An arginine on one of the target's helices lay beside an aspartate, putting opposite charges next to each other in the site studied here. The target was a peptidase from the Parcubacteria group, possibly a single domain of it, and the binder was a 73-residue helical minibinder. All structures and binding effects were computed rather than measured, and could be mistaken.

Target sequence: MATKFIIHGGFAGHVNDQNDAFFKEILQDTSDNPKVLLVYFAKELDRIPVNKEEDLVQFGRNKGSKSISLQVADEGSFVEQVKNADVIYLHGGNTLKLIETLKKFPRLRELVDGKVVAGESAGAYALSTLFYSKRASGDQASEGLGFVPVQTICHYSGENAEKLPENPKLETLLLPDYQYRVF

Starting binder: MKKNLTKKELRKLLNGVMAEAIKAQRENGAPPMTWGEAAEKAKELLKERGQKTPKNEKIVDELAEELAEEDKI

Co-folded model of the target and the binder:
Amino acid sequence: MATKFIIHGGFAGHVNDQNDAFFKEILQDTSDNPKVLLVYFAKELDRIPVNKEEDLVQFGRNKGSKSISLQVADEGSFVEQVKNADVIYLHGGNTLKLIETLKKFPRLRELVDGKVVAGESAGAYALSTLFYSKRASGDQASEGLGFVPVQTICHYSGENAEKLPENPKLETLLLPDYQYRVF
Amino acid sequence: MKKNLTKKELRKLLNGVMAEAIKAQRENGAPPMTWGEAAEKAKELLKERGQKTPKNEKIVDELAEELAEEDKI
């Protein structure tokens, strides 16, 4: 299968119908026994237990009859973990920290070929070509990893769209919380 | 053993309390816990460890407010 990218606007930990749709979208094209790699590199270490329990809630309520395996990513084993995973799920948090960490793996784009790759908030920015985050970007748009030819604002509330340059090669994604796009 | 903990150590304790509450909700339908309730539970754990000091309790309350605001953003 072609690589499936899912770009989410934020707060995927909240339980609601829009986020249920997002987790069902992640699992839709997977086997009956998907292996999900949970990437918390954007998070402070002390938040990971909460985020993992939130993911157990979200995947558990949306898995239907599938038997899901969840694994937490670590830098030391990351390449092997990605190779073995069917789904790579990039959580939000510190955007620059996430991108700098992922850049340590220059073959990542090839490693995710044929998989589902989802990014929420900072994770969405990491998958984008350009992004604007008031917290991370200062006055101008910043660069993501460029896996998806988009320029993205997450948590969109009607502000800052002008911070993204006019670029005919990039689709502009203005994503409110809970909303997602598939590529 | 030191009586006053760092903000980082107290934040770890508070997040641990919340993670256990979410697990209990998932496993047996326990009601959701607010960050205020997690702060009170963390203070109980500090008392059991001999670490219930005015400084630790003030920081726990401040952290609970910060974490509740983070959940709104």

At the start, the binder's first helix ran along the target from Asp46 to Val57, and its third helix held target Arg47 through Leu67, Glu70 and Asp71. Each design mutated the reference, meaning the best binder so far, which was initially the starting one.

Given p.Lys72Arg and p.Ile73Glu, the design was expected to surpass the reference in binding. The old binder tail had only brushed target Phe11 and His155. Now Arg72 rested on Phe11 and hydrogen-bonded to His155 through its backbone. Glu73 lay against target Gly93 and Arg135, with hydrogen bonds to Gly93, Thr95 and Ser121. Binder Glu69 also gained a salt bridge to Arg135, and Ile22 reached target Glu54. A polar tail seemed to suit these polar loops, though neither mutation could be credited alone. Both were kept.

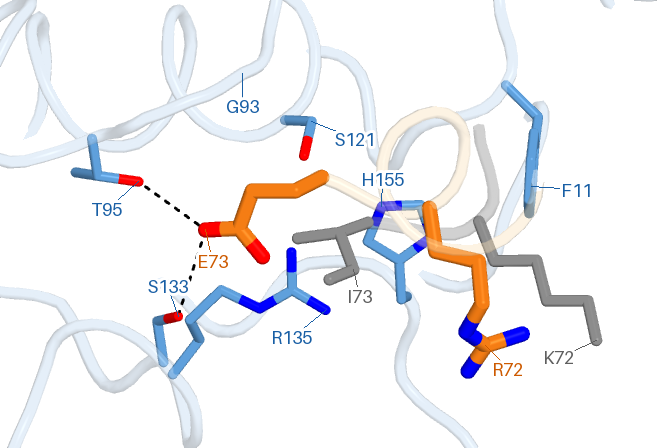
The p.Lys72Arg and p.Ile73Glu site near target Phe11, Gly93, Arg135 and His155, with old side chains gray, new ones orange and target residues blue. Here and below, any dashes link polar atoms that lie close in one sampled model; the discussion ignores those that don't recur across predictions.

Predicted binding after p.Met18Ile was far worse than that of the reference. Binder Met18 had leaned on target Val50, and the mutant could not be placed reliably on the target. Both side chains are hydrophobic, so isoleucine's shorter, branched shape may have been the difficulty.

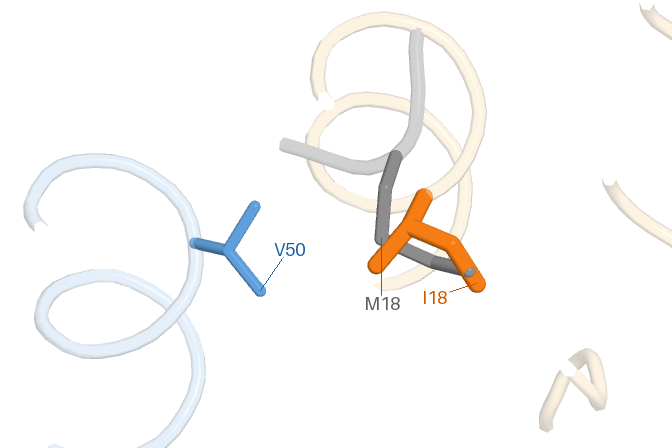
The p.Met18Ile site beside target Val50.

The computed verdict on p.Arg11Leu with p.Glu70Leu was strongly detrimental. Binder Arg11 had formed a salt bridge with target Asp46, and binder Glu70 another with target Arg47. Leucine can make neither, and no dependable complex emerged. Lost charge pairing was a plausible cause, but each mutation's share was unknown.

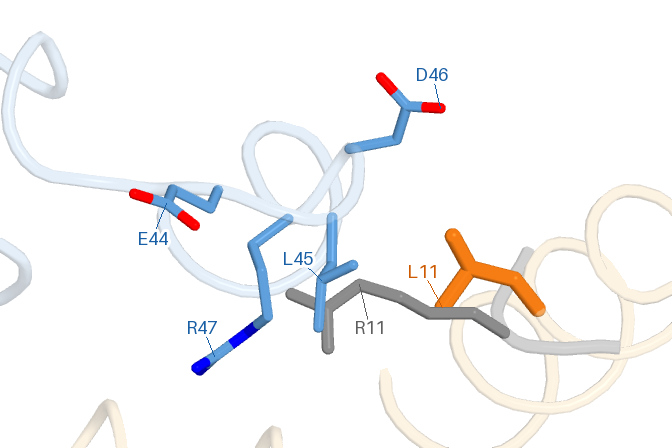
The p.Arg11Leu site near target Asp46 and Arg47.

The mutation p.Arg26Phe amounted to a large downgrade in predicted binding. Binder Arg26 had paired with target Glu53 while lying across Leu56 and Val57. Phenylalanine touched Val57 and Gly60 but lost the salt bridge and Leu56, suggesting that hydrophobic contact alone could not replace arginine here.

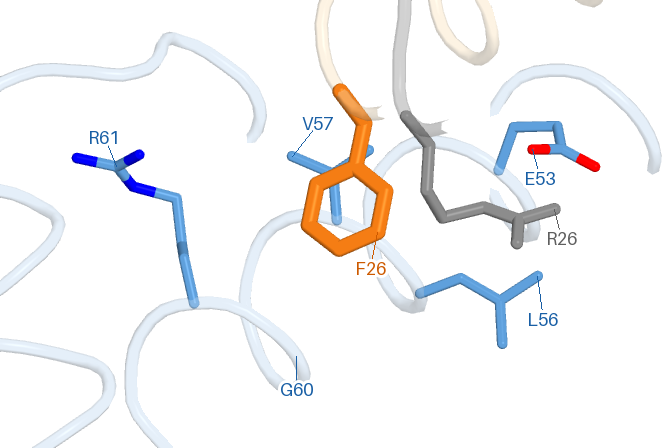
The p.Arg26Phe site with target Glu53, Leu56, Val57 and Gly60.

With p.Lys23His and p.Arg72Gln, the design was expected to fall short of the reference. Binder His23 still lay against target Glu53, and Gln72 kept the contact with target Phe11 and the backbone hydrogen bond to His155. The contacts therefore did not explain the decline, although both mutations removed positive charge.

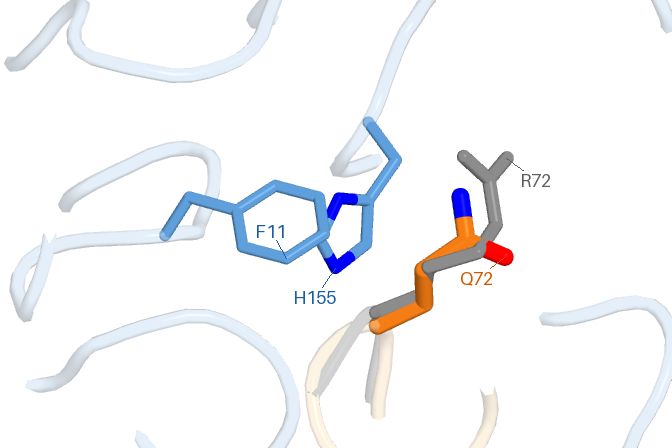
The p.Arg72Gln site with target Phe11 and His155.

Modelled binding after p.Asn15Leu was far better than that of the reference. Binder Asn15 had hydrogen-bonded to the backbone of target Asp46 and touched Asp46, Arg47 and Val50, whereas leucine touched only Asp46. Binder Ala19 lost target Pro49, and binder Arg11 no longer sat near the like charge of Arg47. Relief of that repulsion, or leucine's greater helix propensity, might have helped despite the reduced contact. This design became the reference.

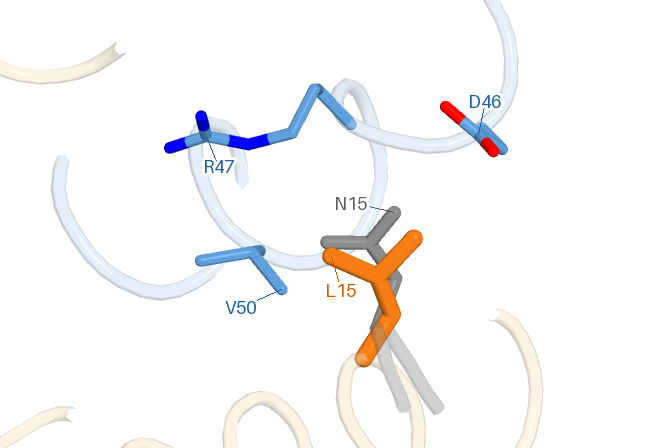
The p.Asn15Leu site with target Asp46, Arg47 and Val50.

Together, p.Arg26Lys and p.Arg72Glu were predicted to be strongly detrimental. Binder Lys26 kept the positive charge but made no lasting target contact. Glu72 retained the backbone hydrogen bond to target His155 and lost Phe11. Hydrogen bonds gained from binder Glu69 to target Arg135 and from Glu73 to Thr95 apparently did not compensate.

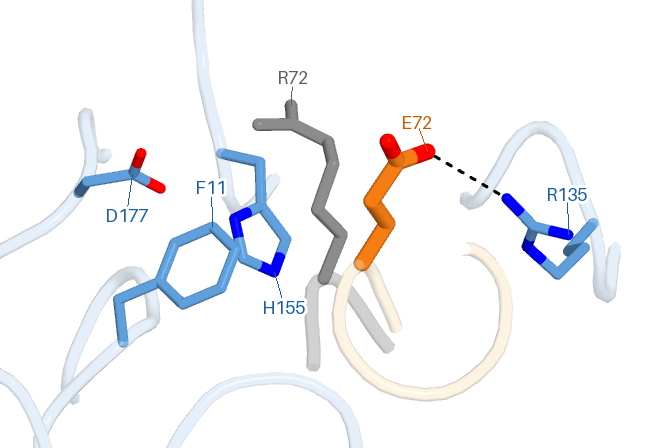
The p.Arg72Glu site near target Phe11, Arg135 and His155.

The pair p.Arg11Leu and p.Glu69Phe was a large downgrade in computed binding. Binder Leu11 merely grazed target Leu45 and Asp46. Phe69 lay against target Arg135 and hydrogen-bonded to it through the backbone, but the salt bridges at both positions were gone, which probably mattered. Binder Leu15 shifted from Asp46 to target Arg47 and Val50, and binder Trp35 also met Val50.

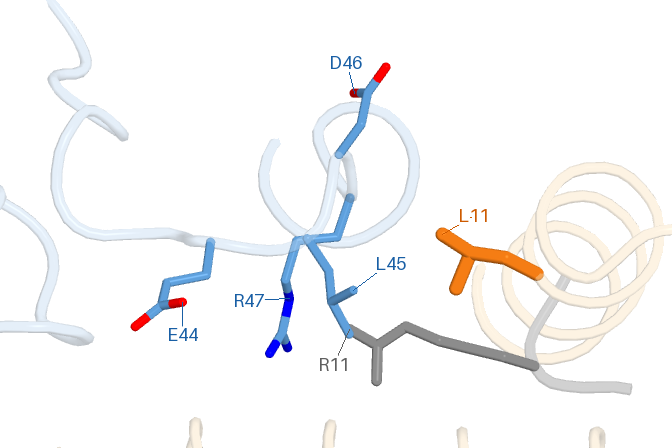
The p.Arg11Leu site with target Leu45 and Asp46.

Given p.Gln25His, the design was expected to roughly equal the reference. Binder Gln25 had only skimmed target Val15 and Val57, and histidine settled against Val57. This added contact at the edge of the interface seemed to be worth little, and the mutation was not kept.

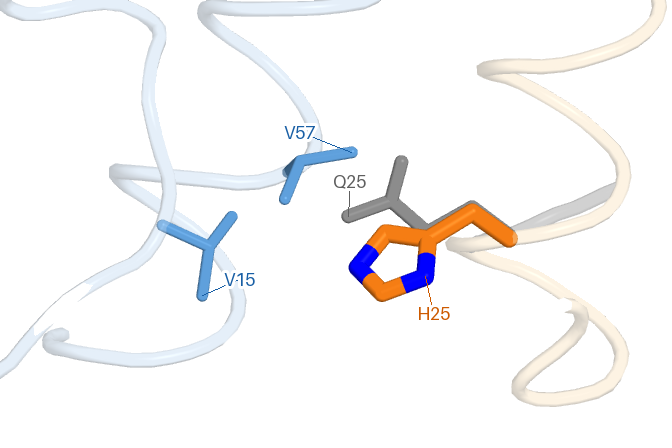
The p.Gln25His site with target Val15 and Val57.

Predicted binding after p.Lys23Tyr and p.Asp71Gly was far worse than that of the reference. Binder Lys23 had rested on target Glu53, and Asp71 had formed a salt bridge with target Arg47. The mutant had no trustworthy bound arrangement. Glycine removed a charge and may have loosened the helix, while tyrosine added bulk; either could have been responsible.

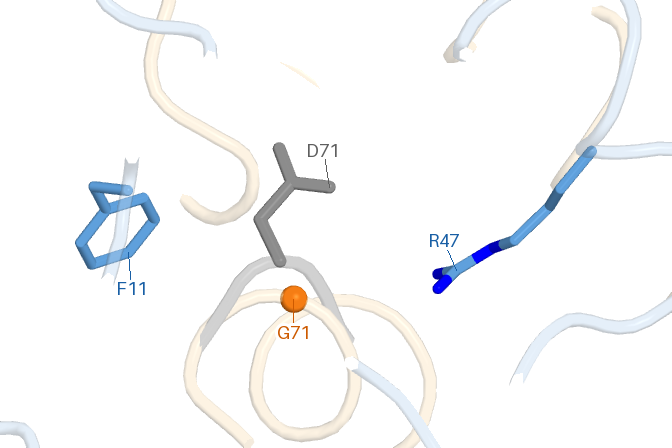
The p.Asp71Gly site near target Phe11 and Arg47.

The modelled effect of p.Leu15Tyr was strongly detrimental. Binder Leu15 had sat against target Asp46, and with tyrosine the binder could not be positioned with confidence. Since the smaller asparagine and leucine had both been accommodated, the aromatic ring was probably too large.

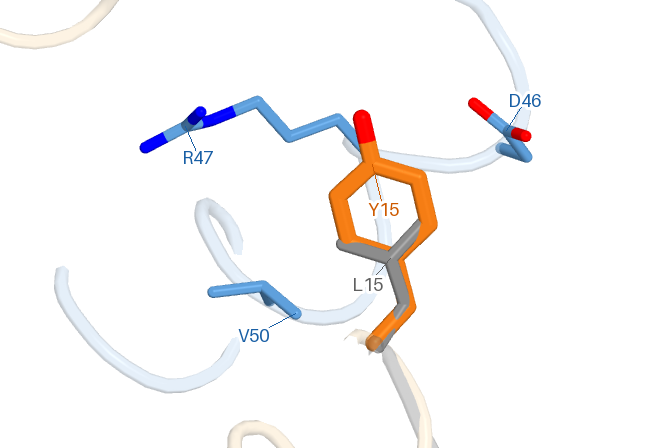
The p.Leu15Tyr site near target Asp46, Arg47 and Val50.

The mutation p.Ala19Val counted as an upgrade to predicted binding. In the reference, binder Ala19 had hardly reached target Val50 and Glu53. Valine nestled against Pro49 and Val50, its extra methyl groups apparently filling space over this small hydrophobic patch. It was carried forward into the new reference.

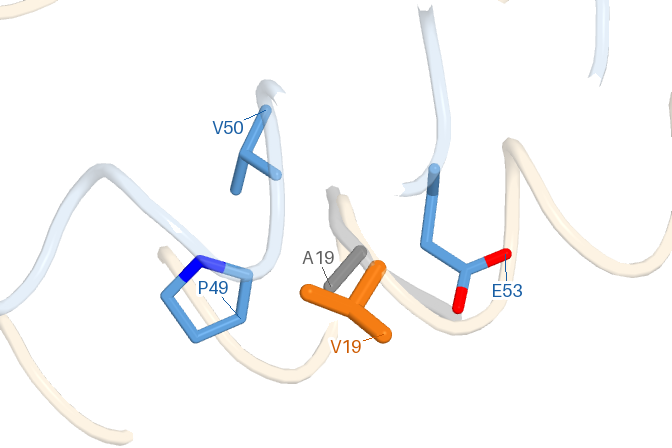
The p.Ala19Val site with target Pro49, Val50 and Glu53.

With p.Arg26Lys and p.Arg72Gln, the design was expected to bind less well than the reference. Binder Lys26 touched target Val57 but lost Leu56 and the Glu53 salt bridge. Gln72 kept target Phe11 and the backbone hydrogen bond to His155, but no longer lay against that histidine. The salt bridge from binder Glu69 to target Arg135 also disappeared, leaving several possible causes.

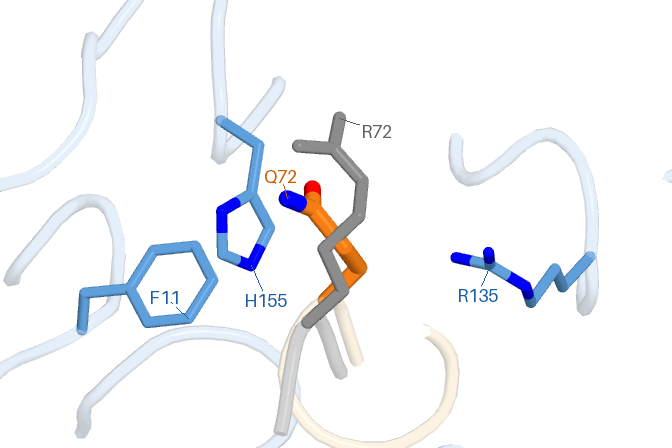
The p.Arg72Gln site with target Phe11, Arg135 and His155.

Computed binding after p.Glu73Gln was on par with that of the reference. Like glutamate, binder Gln73 lay against target Gly93 and Arg135. It traded the backbone hydrogen bond with Gly93 for bonds to target Ser121 and Arg135, while binder Glu69 lost its salt bridge. A charged side chain thus seemed dispensable at position 73, though the reference kept Glu73.

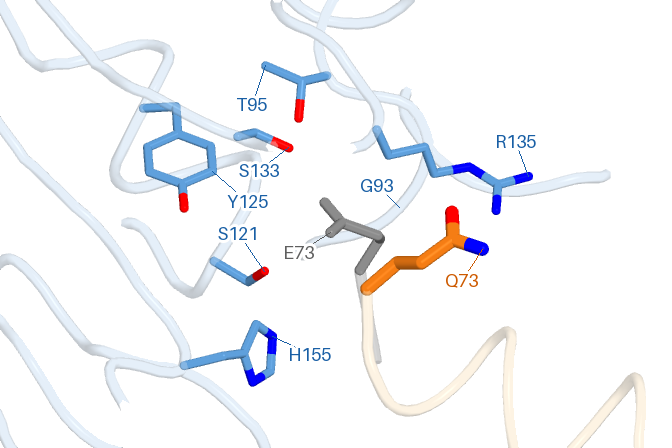
The p.Glu73Gln site with target Gly93, Ser121 and Arg135.

The predicted verdict on p.Leu67Asn was inconsequential. Binder Leu67 had leaned against target Arg47, and asparagine instead hydrogen-bonded to it through both side chain and backbone. Arginine offers a nonpolar stem and a polar tip, which may explain why either partner served. Leu67 stayed.

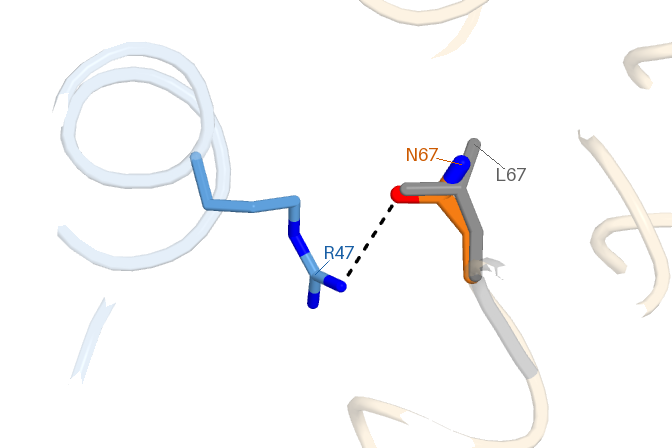
The p.Leu67Asn site beside target Arg47.

Combined, p.Met18Arg and p.Arg72Phe were a downgrade in modelled binding. Binder Arg18 kept target Val50 and added a salt bridge to Glu54, and binder Ile22 also reached Val50. Phe72 preserved the contacts with target Phe11 and His155. The contacts gave no reason for the decline, and the two mutations could not be separated.

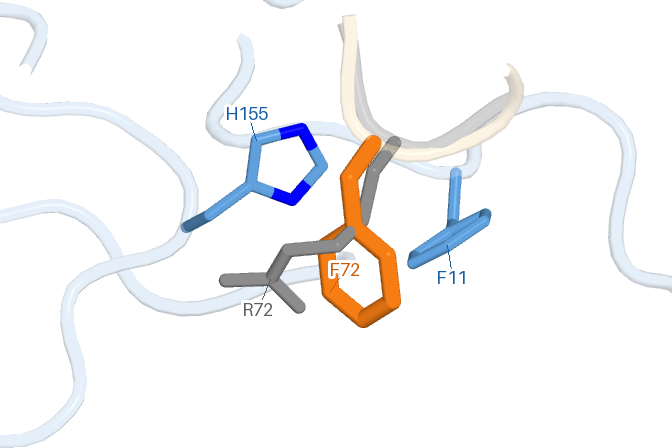
The p.Arg72Phe site with target Phe11 and His155.

Given p.Arg26Asn, the design was expected to fall short of the reference. The short asparagine at binder position 26 touched only target Val57, losing Leu56 and the Glu53 salt bridge. Phenylalanine and lysine had lost the same contacts, suggesting that arginine's reach and broad charged tip were needed together.

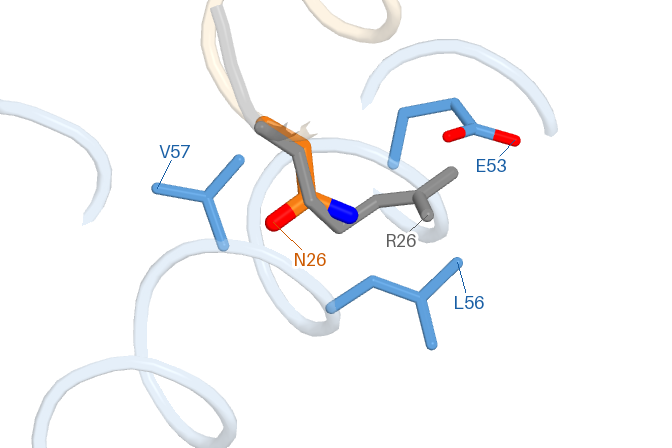
The p.Arg26Asn site with target Glu53, Leu56 and Val57.

The best design overall carried p.Asn15Leu, p.Ala19Val, p.Lys72Arg and p.Ile73Glu. It was predicted to bind far better than the starting binder, with a confidently modelled interface.

Final binder: MKKNLTKKELRKLLLGVMVEAIKAQRENGAPPMTWGEAAEKAKELLKERGQKTPKNEKIVDELAEELAEEDRE

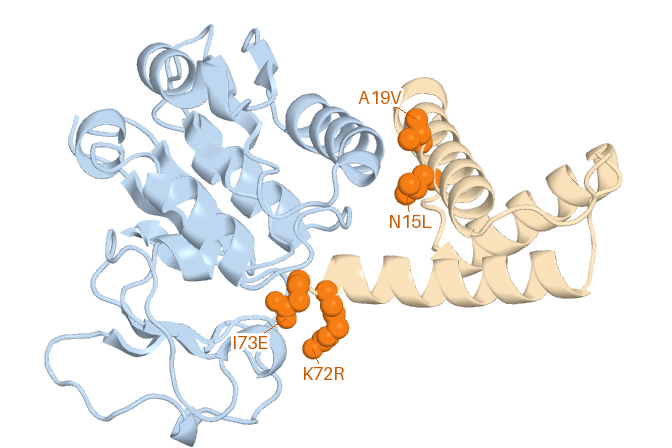
The whole final complex, with the target pale blue, the binder pale orange and side chains that differ from the start shown as orange spheres.

For this target, the predictions favored a first helix with moderately sized hydrophobic side chains between two arginines. Binder Leu15 sat against target Asp46, Met18 against Val50, and Val19 over Pro49 and Val50. Arg26 paired with target Glu53 while covering Leu56 and Val57, and Arg11 paired with Asp46, although Arg11 was never mutated alone.

At the binder's other end, the predictions favored keeping acidic Glu70 and Asp71 opposite target Arg47, Arg72 against Phe11 and His155, and a polar residue 73, glutamate or glutamine, by Gly93 and Arg135. Support for positions 70 to 72 came only from paired mutations. Binder positions 25 and 67 tolerated the substitutions tried. The changes to avoid, by these predictions, were tyrosine at 15, isoleucine at 18, replacing Arg26, and stripping the charges that faced target Asp46 and Arg47.